Client: The target is the toxin CcdB from Alphaproteobacteria: MAQFDVYAPANGTALVVDIQSDVLDGLATRAVIPLVPLQAAPKPIIRLNPMMDVNGIAHSLMTDWMSAVPKSVLGQPVTNLAAHRDSIVSAVDMLVTGI

The starting minibinder is: SREREFRRILAALAQLARELARDPGQRELADAIYDFIIASLNLRNFARILQRIEEDPGSSDERRREARSIYRELAEDVEVALEVLERLVREASQ

The predicted pose of the binder on its target:
């Protein structure tokens, strides 16, 4: 499991992206942000909810819904969003700082 | 307020991590700072959920035990994140 891996959790209806860095691979939980298909997503907040393609389908990053989940519910990753690192980090930064 | 102070401290740490990340040699330390921030936010958010569950007379004993267990796991994750951060800060000071 690597940073920015995307999962379809068994109990979840949305994809989640793992934003936990590889520095903390020993934790019992992973910090995740839901990815919601753009057509089903709430109105995006600029910078906080960037759009990104996941396996060819546009999704909104729901940064304000960040949570922690046990590793056991994640399963196998379906893709990885490291290519969107700058957008994801910028969204988390905005969640924390407000700018 | 306590919430405003908490957020101000996390914002200062995030700004520091952003500056550190500009140097590839400091990226591990920057990542550890962000992990600590994220773990702290998740713990604080879950503390509010736990409080609602504990205060709701309709919550079952099982739901209360499950919430307390999740809270303990999140608190332990903050401790681990802090230990890693402390180690990396010490290494960077040498």
């Amino acid at each position: 499991m690597a940073q920015f891996d995307v999962y379809a959790p068994a109990n979840g209806t949305a994809l989640v992206v793992d934003i936990q860095s590889d520095v903390l691979d020993g934790l019992a939980t992973r910090a995740v942000i839901p990815l919601v298909p753009l057509q089903a997503a709430p109105k995006p907040i600029i910078r906080l909810n960037p759009m990104m393609d996941v396996n060819g389908i546009a999704h909104s990053l729901m940064t304000d819904w960040m949570s922690a989940v046990p590793k056991s519910v994640l399963g196998q990753p379906v893709t990885n969003l490291a290519a969107h690192r700058d957008s994801i980090v910028s969204a988390v930064d905005m969640l924390v700082t407000g700018i | 307020s306590r919430e405003r102070e908490f957020r101000r401290i996390l914002a200062a740490l995030a700004q520091l991590a952003r500056e550190l990340a500009r140097d590839p040699g400091q990226r591990e330390l920057a990542d550890a700072i962000y992990d600590f921030i994220i773990a702290s936010l998740n713990l604080r958010n879950f503390a509010r959920i736990l409080q609602r569950i504990e205060e709701d007379p309709g919550s079952s004993d099982e739901r209360r035990r499950e919430a307390r267990s999740i809270y303990r796991e999140l608190a332990e994750d903050v401790e681990v994140a802090l230990e890693v951060l402390e180690r990396l800060v010490r290494e960077a000071s040498q």

Consultant: All structures and binding effects discussed here are computed predictions, not measurements.

Client: What happens with Arg18→Tyr, Arg27→Lys, Asp35→Tyr and Ala81→Arg in the binder?

Consultant: Predicted affinity is far lower, and the mutant's position on the target becomes uncertain. Arg18, in the binder's first helix, forms a salt bridge with target Asp93. Asp35, in the second, hydrogen-bonds to target Ser21. Tyrosines remove both charges and add bulk, a plausible cost, though the four mutations cannot be separated.

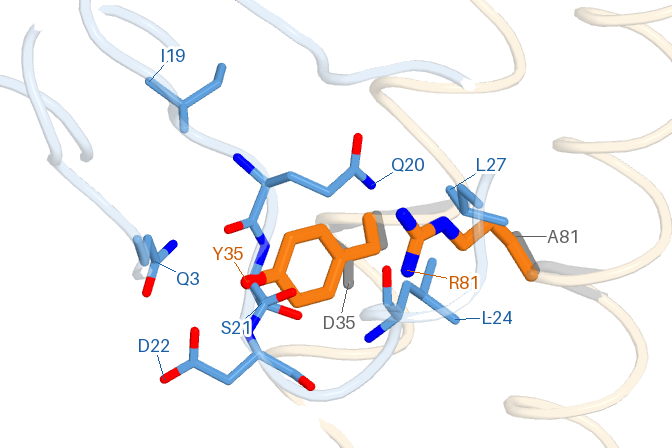
Asp35→Tyr and Ala81→Arg are overlaid on the earlier pose near target Ser21 and Leu24, with old side chains gray, new ones orange and target residues blue. Dashes in these pictures mark polar contacts in a single prediction; some don't hold up in repeat predictions, and the text doesn't count them.

Client: And Asn42→Trp?

Consultant: Computed binding goes down sharply, leaving no reliable placement. Asn42, in the second helix, rests against target Ser67 and Ala68, where tryptophan's double ring is probably too large.

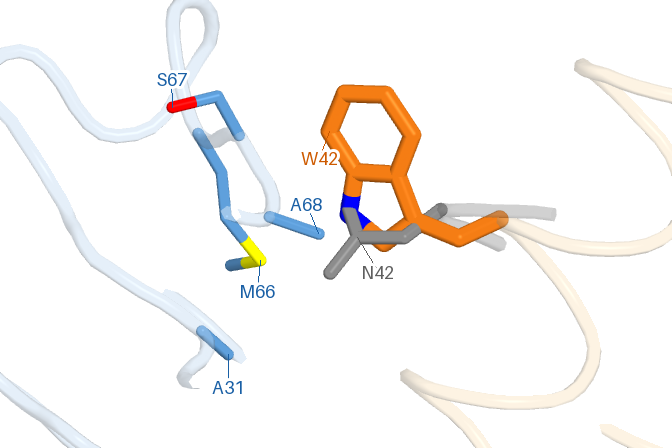
Asn42→Trp is shown with target Ala31, Met66, Ser67 and Ala68.

Client: What about Tyr34→Leu, Leu74→Ala, Asp77→Leu and Ala81→Leu?

Consultant: This set is predicted to weaken binding greatly, with no dependable complex. Asp77, in the third helix, hydrogen-bonds to target Thr29 and the backbone of Ala28, which a leucine side chain cannot do. The other three make only light contact to begin with, but may contribute.

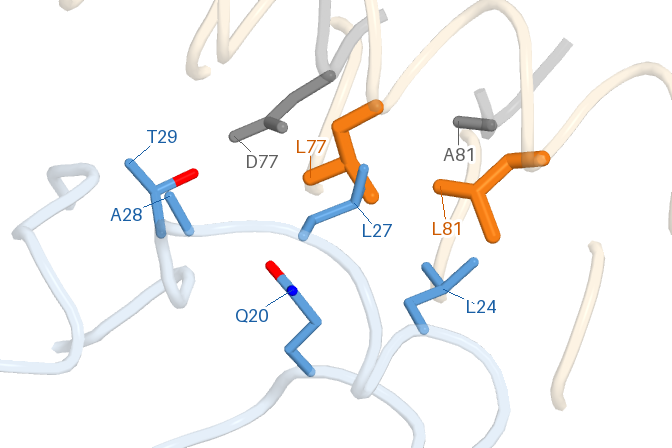
Asp77→Leu and Ala81→Leu appear beside target Leu24, Leu27, Ala28 and Thr29.

Client: How do Ile38→Asn, Asn42→Ile, Leu74→Met and Asp77→Asn fare?

Consultant: Predicted affinity is again much lower, and the docking is unresolved. Ile38 lies against target Ile19, so a polar amide there may spoil a hydrophobic contact. No single mutation can be blamed from this mutant.

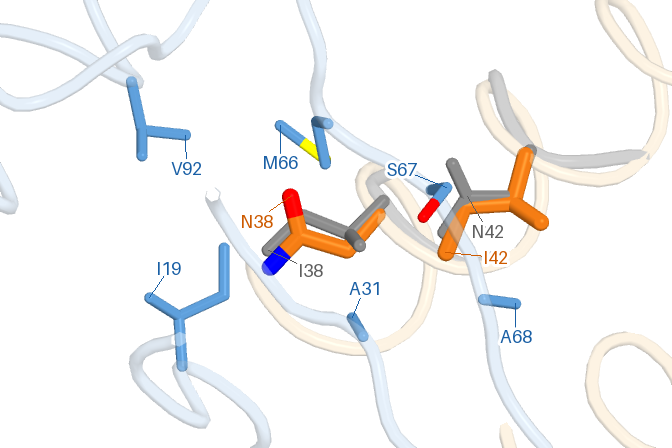
Ile38→Asn and Asn42→Ile are overlaid on the earlier pose near target Ile19, Met66, Ser67 and Ala68.

Client: What does Leu10→Trp do?

Consultant: Computed binding is essentially unchanged. Both side chains merely graze target Val96 from the first helix. Binder Leu41 gains contact with target Leu95, without evident benefit, so Leu10 stays.

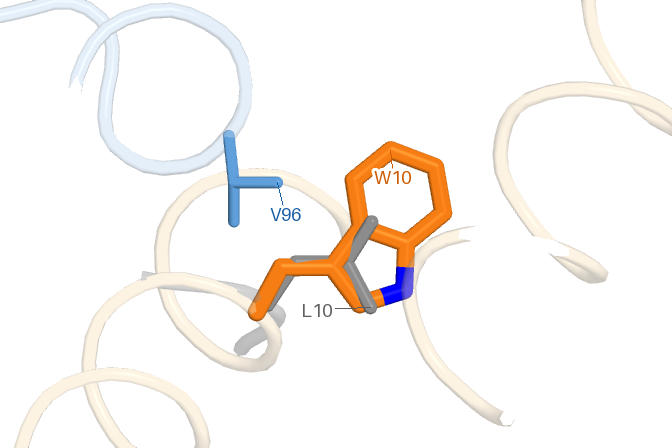
Leu10→Trp is shown near target Val96.

Client: And Leu74→Ala alone?

Consultant: It is predicted to weaken binding, and the pose becomes doubtful. Leu74 only brushes target Thr29 and Ala68, which hardly explains the loss. Its bulk may help seat the third helix.

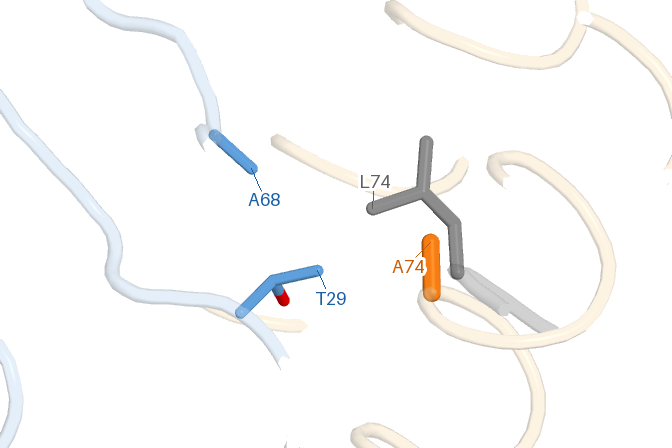
Leu74→Ala appears with target Thr29 and Ala68.

Client: Suppose Leu74→Ala comes with Ala11→Ser, Arg27→Lys and Glu28→Asp?

Consultant: Computed binding goes far down, with no trustworthy arrangement. Beyond the cost of Ala74, serine puts a hydroxyl where Ala11 meets target Thr97, and it favors helices less. The other two mutations preserve charge at positions with little contact. Their separate effects are unknown, and the starting sequence remains the working design.

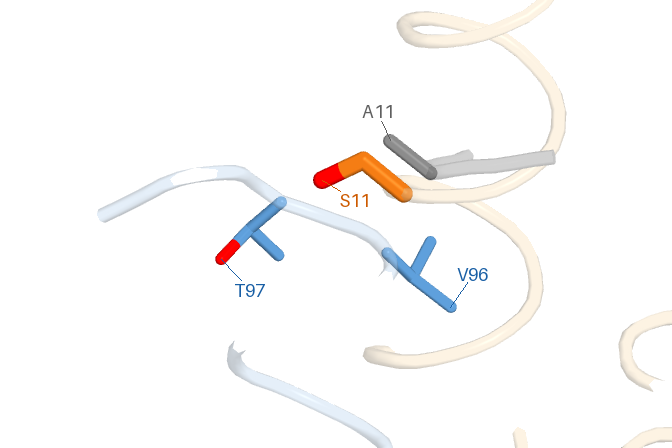
Ala11→Ser is shown beside target Val96 and Thr97.

Client: What comes of Glu28→Arg with Ala39→Tyr?

Consultant: Predicted affinity is higher, and this becomes the working design. Both sit in the second helix. Ala39 has no steady contact, whereas tyrosine reaches target Gln20, Leu27 and Ala31 and hydrogen-bonds to Gln20 and Thr29. A ring tipped with a hydroxyl seems suited to this partly polar surface. Arg28 also lies more fully against target Val23 than glutamate does, so either mutation may contribute.

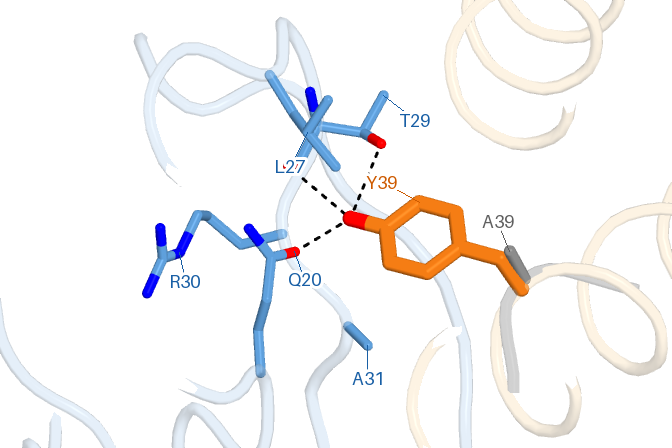
Ala39→Tyr appears among target Gln20, Leu27, Thr29 and Ala31.

Client: And Asn42→Ile on that background?

Consultant: It is predicted to strengthen binding greatly, and the working design adopts it. Asn42 here touches target Ser67 and hydrogen-bonds to its backbone. Isoleucine gives up that bond but nestles against target Ala31, Met66, Ser67 and Ala68. Binder Arg28 also gains a salt bridge with target Asp22, though a few contacts elsewhere loosen. The site apparently prefers a medium-sized hydrophobic side chain. The earlier mutant containing Ile42 shows how other mutations, or a different background, can hide a benefit.

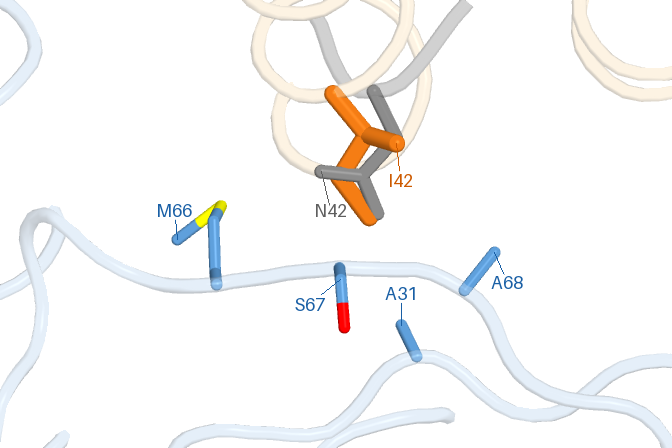
Asn42→Ile is shown with target Ala31, Met66, Ser67 and Ala68.

Client: What about Ala11→Val, Tyr39→Ala, Ile42→Asn and Gln51→Arg?

Consultant: Computed binding goes down steeply. Ala39 loses all of the tyrosine's contacts, and Asn42 regains its backbone bond but loses target Ala31 and Met66. Val11 meets target Thr97, while position 51 stays clear of the interface. The two reversions are the likeliest cause.

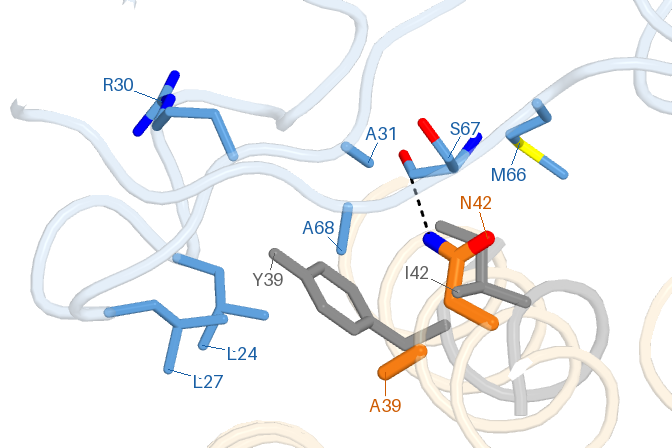
Ile42→Asn and Tyr39→Ala appear near target Leu24, Leu27, Ala31, Met66 and Ser67.

Client: How does Phe46→Ala fare?

Consultant: Predicted affinity is about the same. Neither side chain makes steady contact with the target from this part of the second helix, and the working design keeps Phe46.

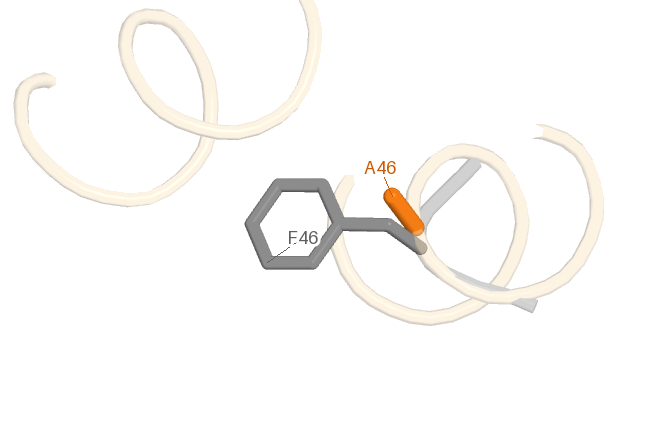
Phe46→Ala is shown with no target residue close enough to draw.

Client: And Arg27→Met, Leu41→Arg, Ile42→Val and Leu74→Lys?

Consultant: Together they are predicted to weaken binding substantially. Valine, one carbon shorter than isoleucine, only skims target Ser67 and Ala68. Leu41 sits against target Met66 and Leu95, while arginine loses Met66 and brings a charge beside Leu95 and Val96. Met27 and Lys74 make only faint contact. Poorer hydrophobic packing is a reasonable explanation, though no mutation is isolated.

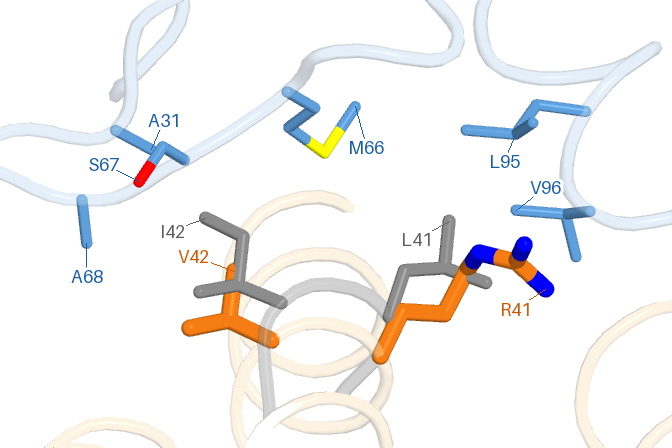
Ile42→Val and Leu41→Arg appear with target Met66, Ser67, Ala68, Leu95 and Val96.

Client: What does Val80→Arg do?

Consultant: Computed binding holds roughly steady. Either side chain rests on target Leu27 from the third helix, arginine presumably using its hydrocarbon stem. Binder Arg27 gains a salt bridge with target Asp22 without clear advantage, and the mutant is set aside.

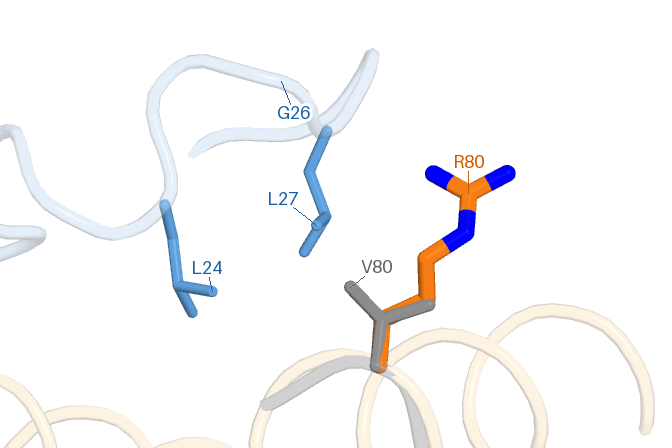
Val80→Arg is shown near target Leu24, Gly26 and Leu27.

Client: And Asp35→Pro?

Consultant: Predicted affinity is lower. Proline still touches target Ser21 and Leu24, but loses aspartate's hydrogen bonds to the side chain and backbone of Ser21. Binder Arg28 also loses target Asp22 and Val23. The missing bonds and proline's tendency to distort helices could both matter.

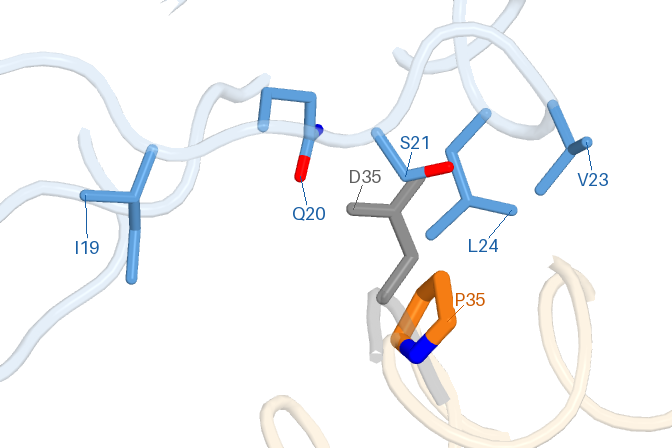
Asp35→Pro appears beside target Ser21, Val23 and Leu24.

Client: What about Ala14→Val, Ala30→Thr, Asp77→Asn and Val80→Arg?

Consultant: Computed binding goes up, and all four enter the working design. Ala14 scarcely reaches target Asp93, whereas valine fits against Asp93 and Val96. Nearby, binder Tyr34 gains packing with target Val92 and Asp93, and binder Arg7 bonds to the backbone of target Val96, although the Arg28 salt bridge disappears. Asn77 keeps the hydrogen bond to target Thr29, Arg80 keeps the contact with target Leu27, and Thr30 has no steady partner. A closer fit along the target's helix may explain the gain, but Val14 is never tested alone.

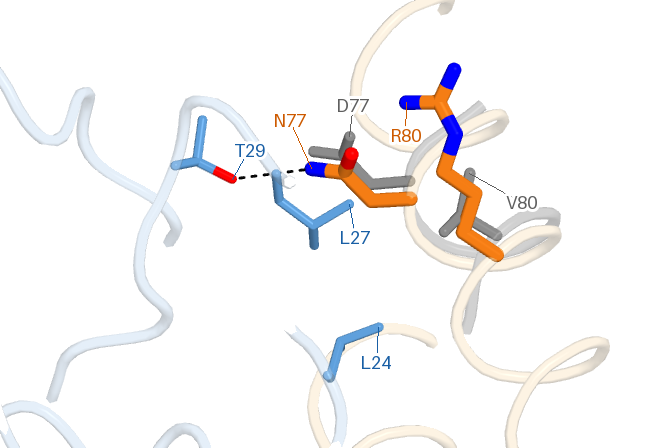
Asp77→Asn and Val80→Arg are shown with target Leu24, Leu27 and Thr29.

Client: And Ala11→Leu?

Consultant: Predicted affinity hardly moves. Leucine, like alanine, only glances off target Val96 and Thr97, so Ala11 stays.

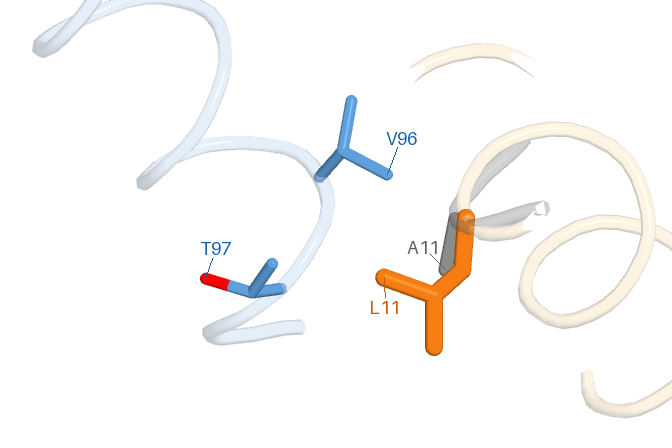
Ala11→Leu appears near target Val96 and Thr97.

Client: Which design is best overall?

Consultant: The working design, carrying Ala14→Val, Glu28→Arg, Ala30→Thr, Ala39→Tyr, Asn42→Ile, Asp77→Asn and Val80→Arg. Its predicted affinity is far higher than the start's, and its interface is modelled with confidence.

Its sequence is: SREREFRRILAALVQLARELARDPGQRRLTDAIYDFIIYSLILRNFARILQRIEEDPGSSDERRREARSIYRELAENVERALEVLERLVREASQ

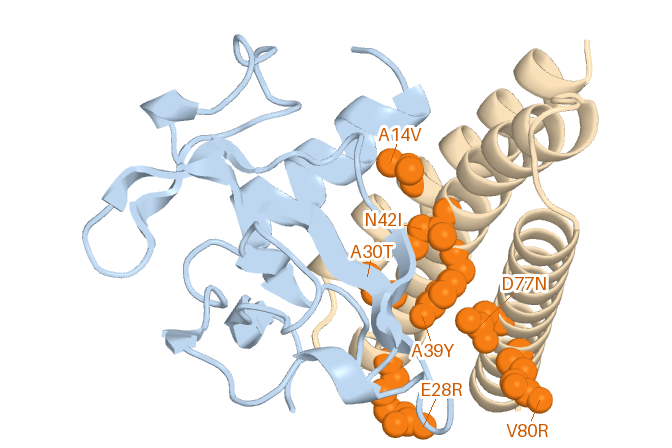
The whole final complex shows the target in pale blue, the binder in pale orange and side chains that differ from the start as orange spheres.

Client: What does this target want from a binder?

Consultant: The predictions favor a second helix that combines hydrophobic packing with well-placed hydrogen bonds. The clearest single preference is Ile42, against target Ala31, Met66 and Ser67. Beside it, binder Ile38 covers target Ile19, and binder Leu41 covers target Met66 and Leu95. Binder Tyr39 supplies a ring and hydroxyl near target Gln20, Leu27 and Thr29, while binder Asp35 accepts hydrogen bonds from target Ser21.

Around this core, the favored design pairs binder Arg18 with target Asp93 and binder Asp31 with target Arg85. Binder Val14 and Tyr34 lie along the target's helix, and a small polar residue at binder position 77 bonds to target Thr29, though these roles are not tested singly.

The predictions argue against tryptophan at binder position 42, proline at 35 and alanine at 74. More tentatively, they disfavor shortening Ile42, removing Tyr39, or putting polar or charged residues at 38 and 41. Extra bulk at 10 or 11 brings no predicted gain.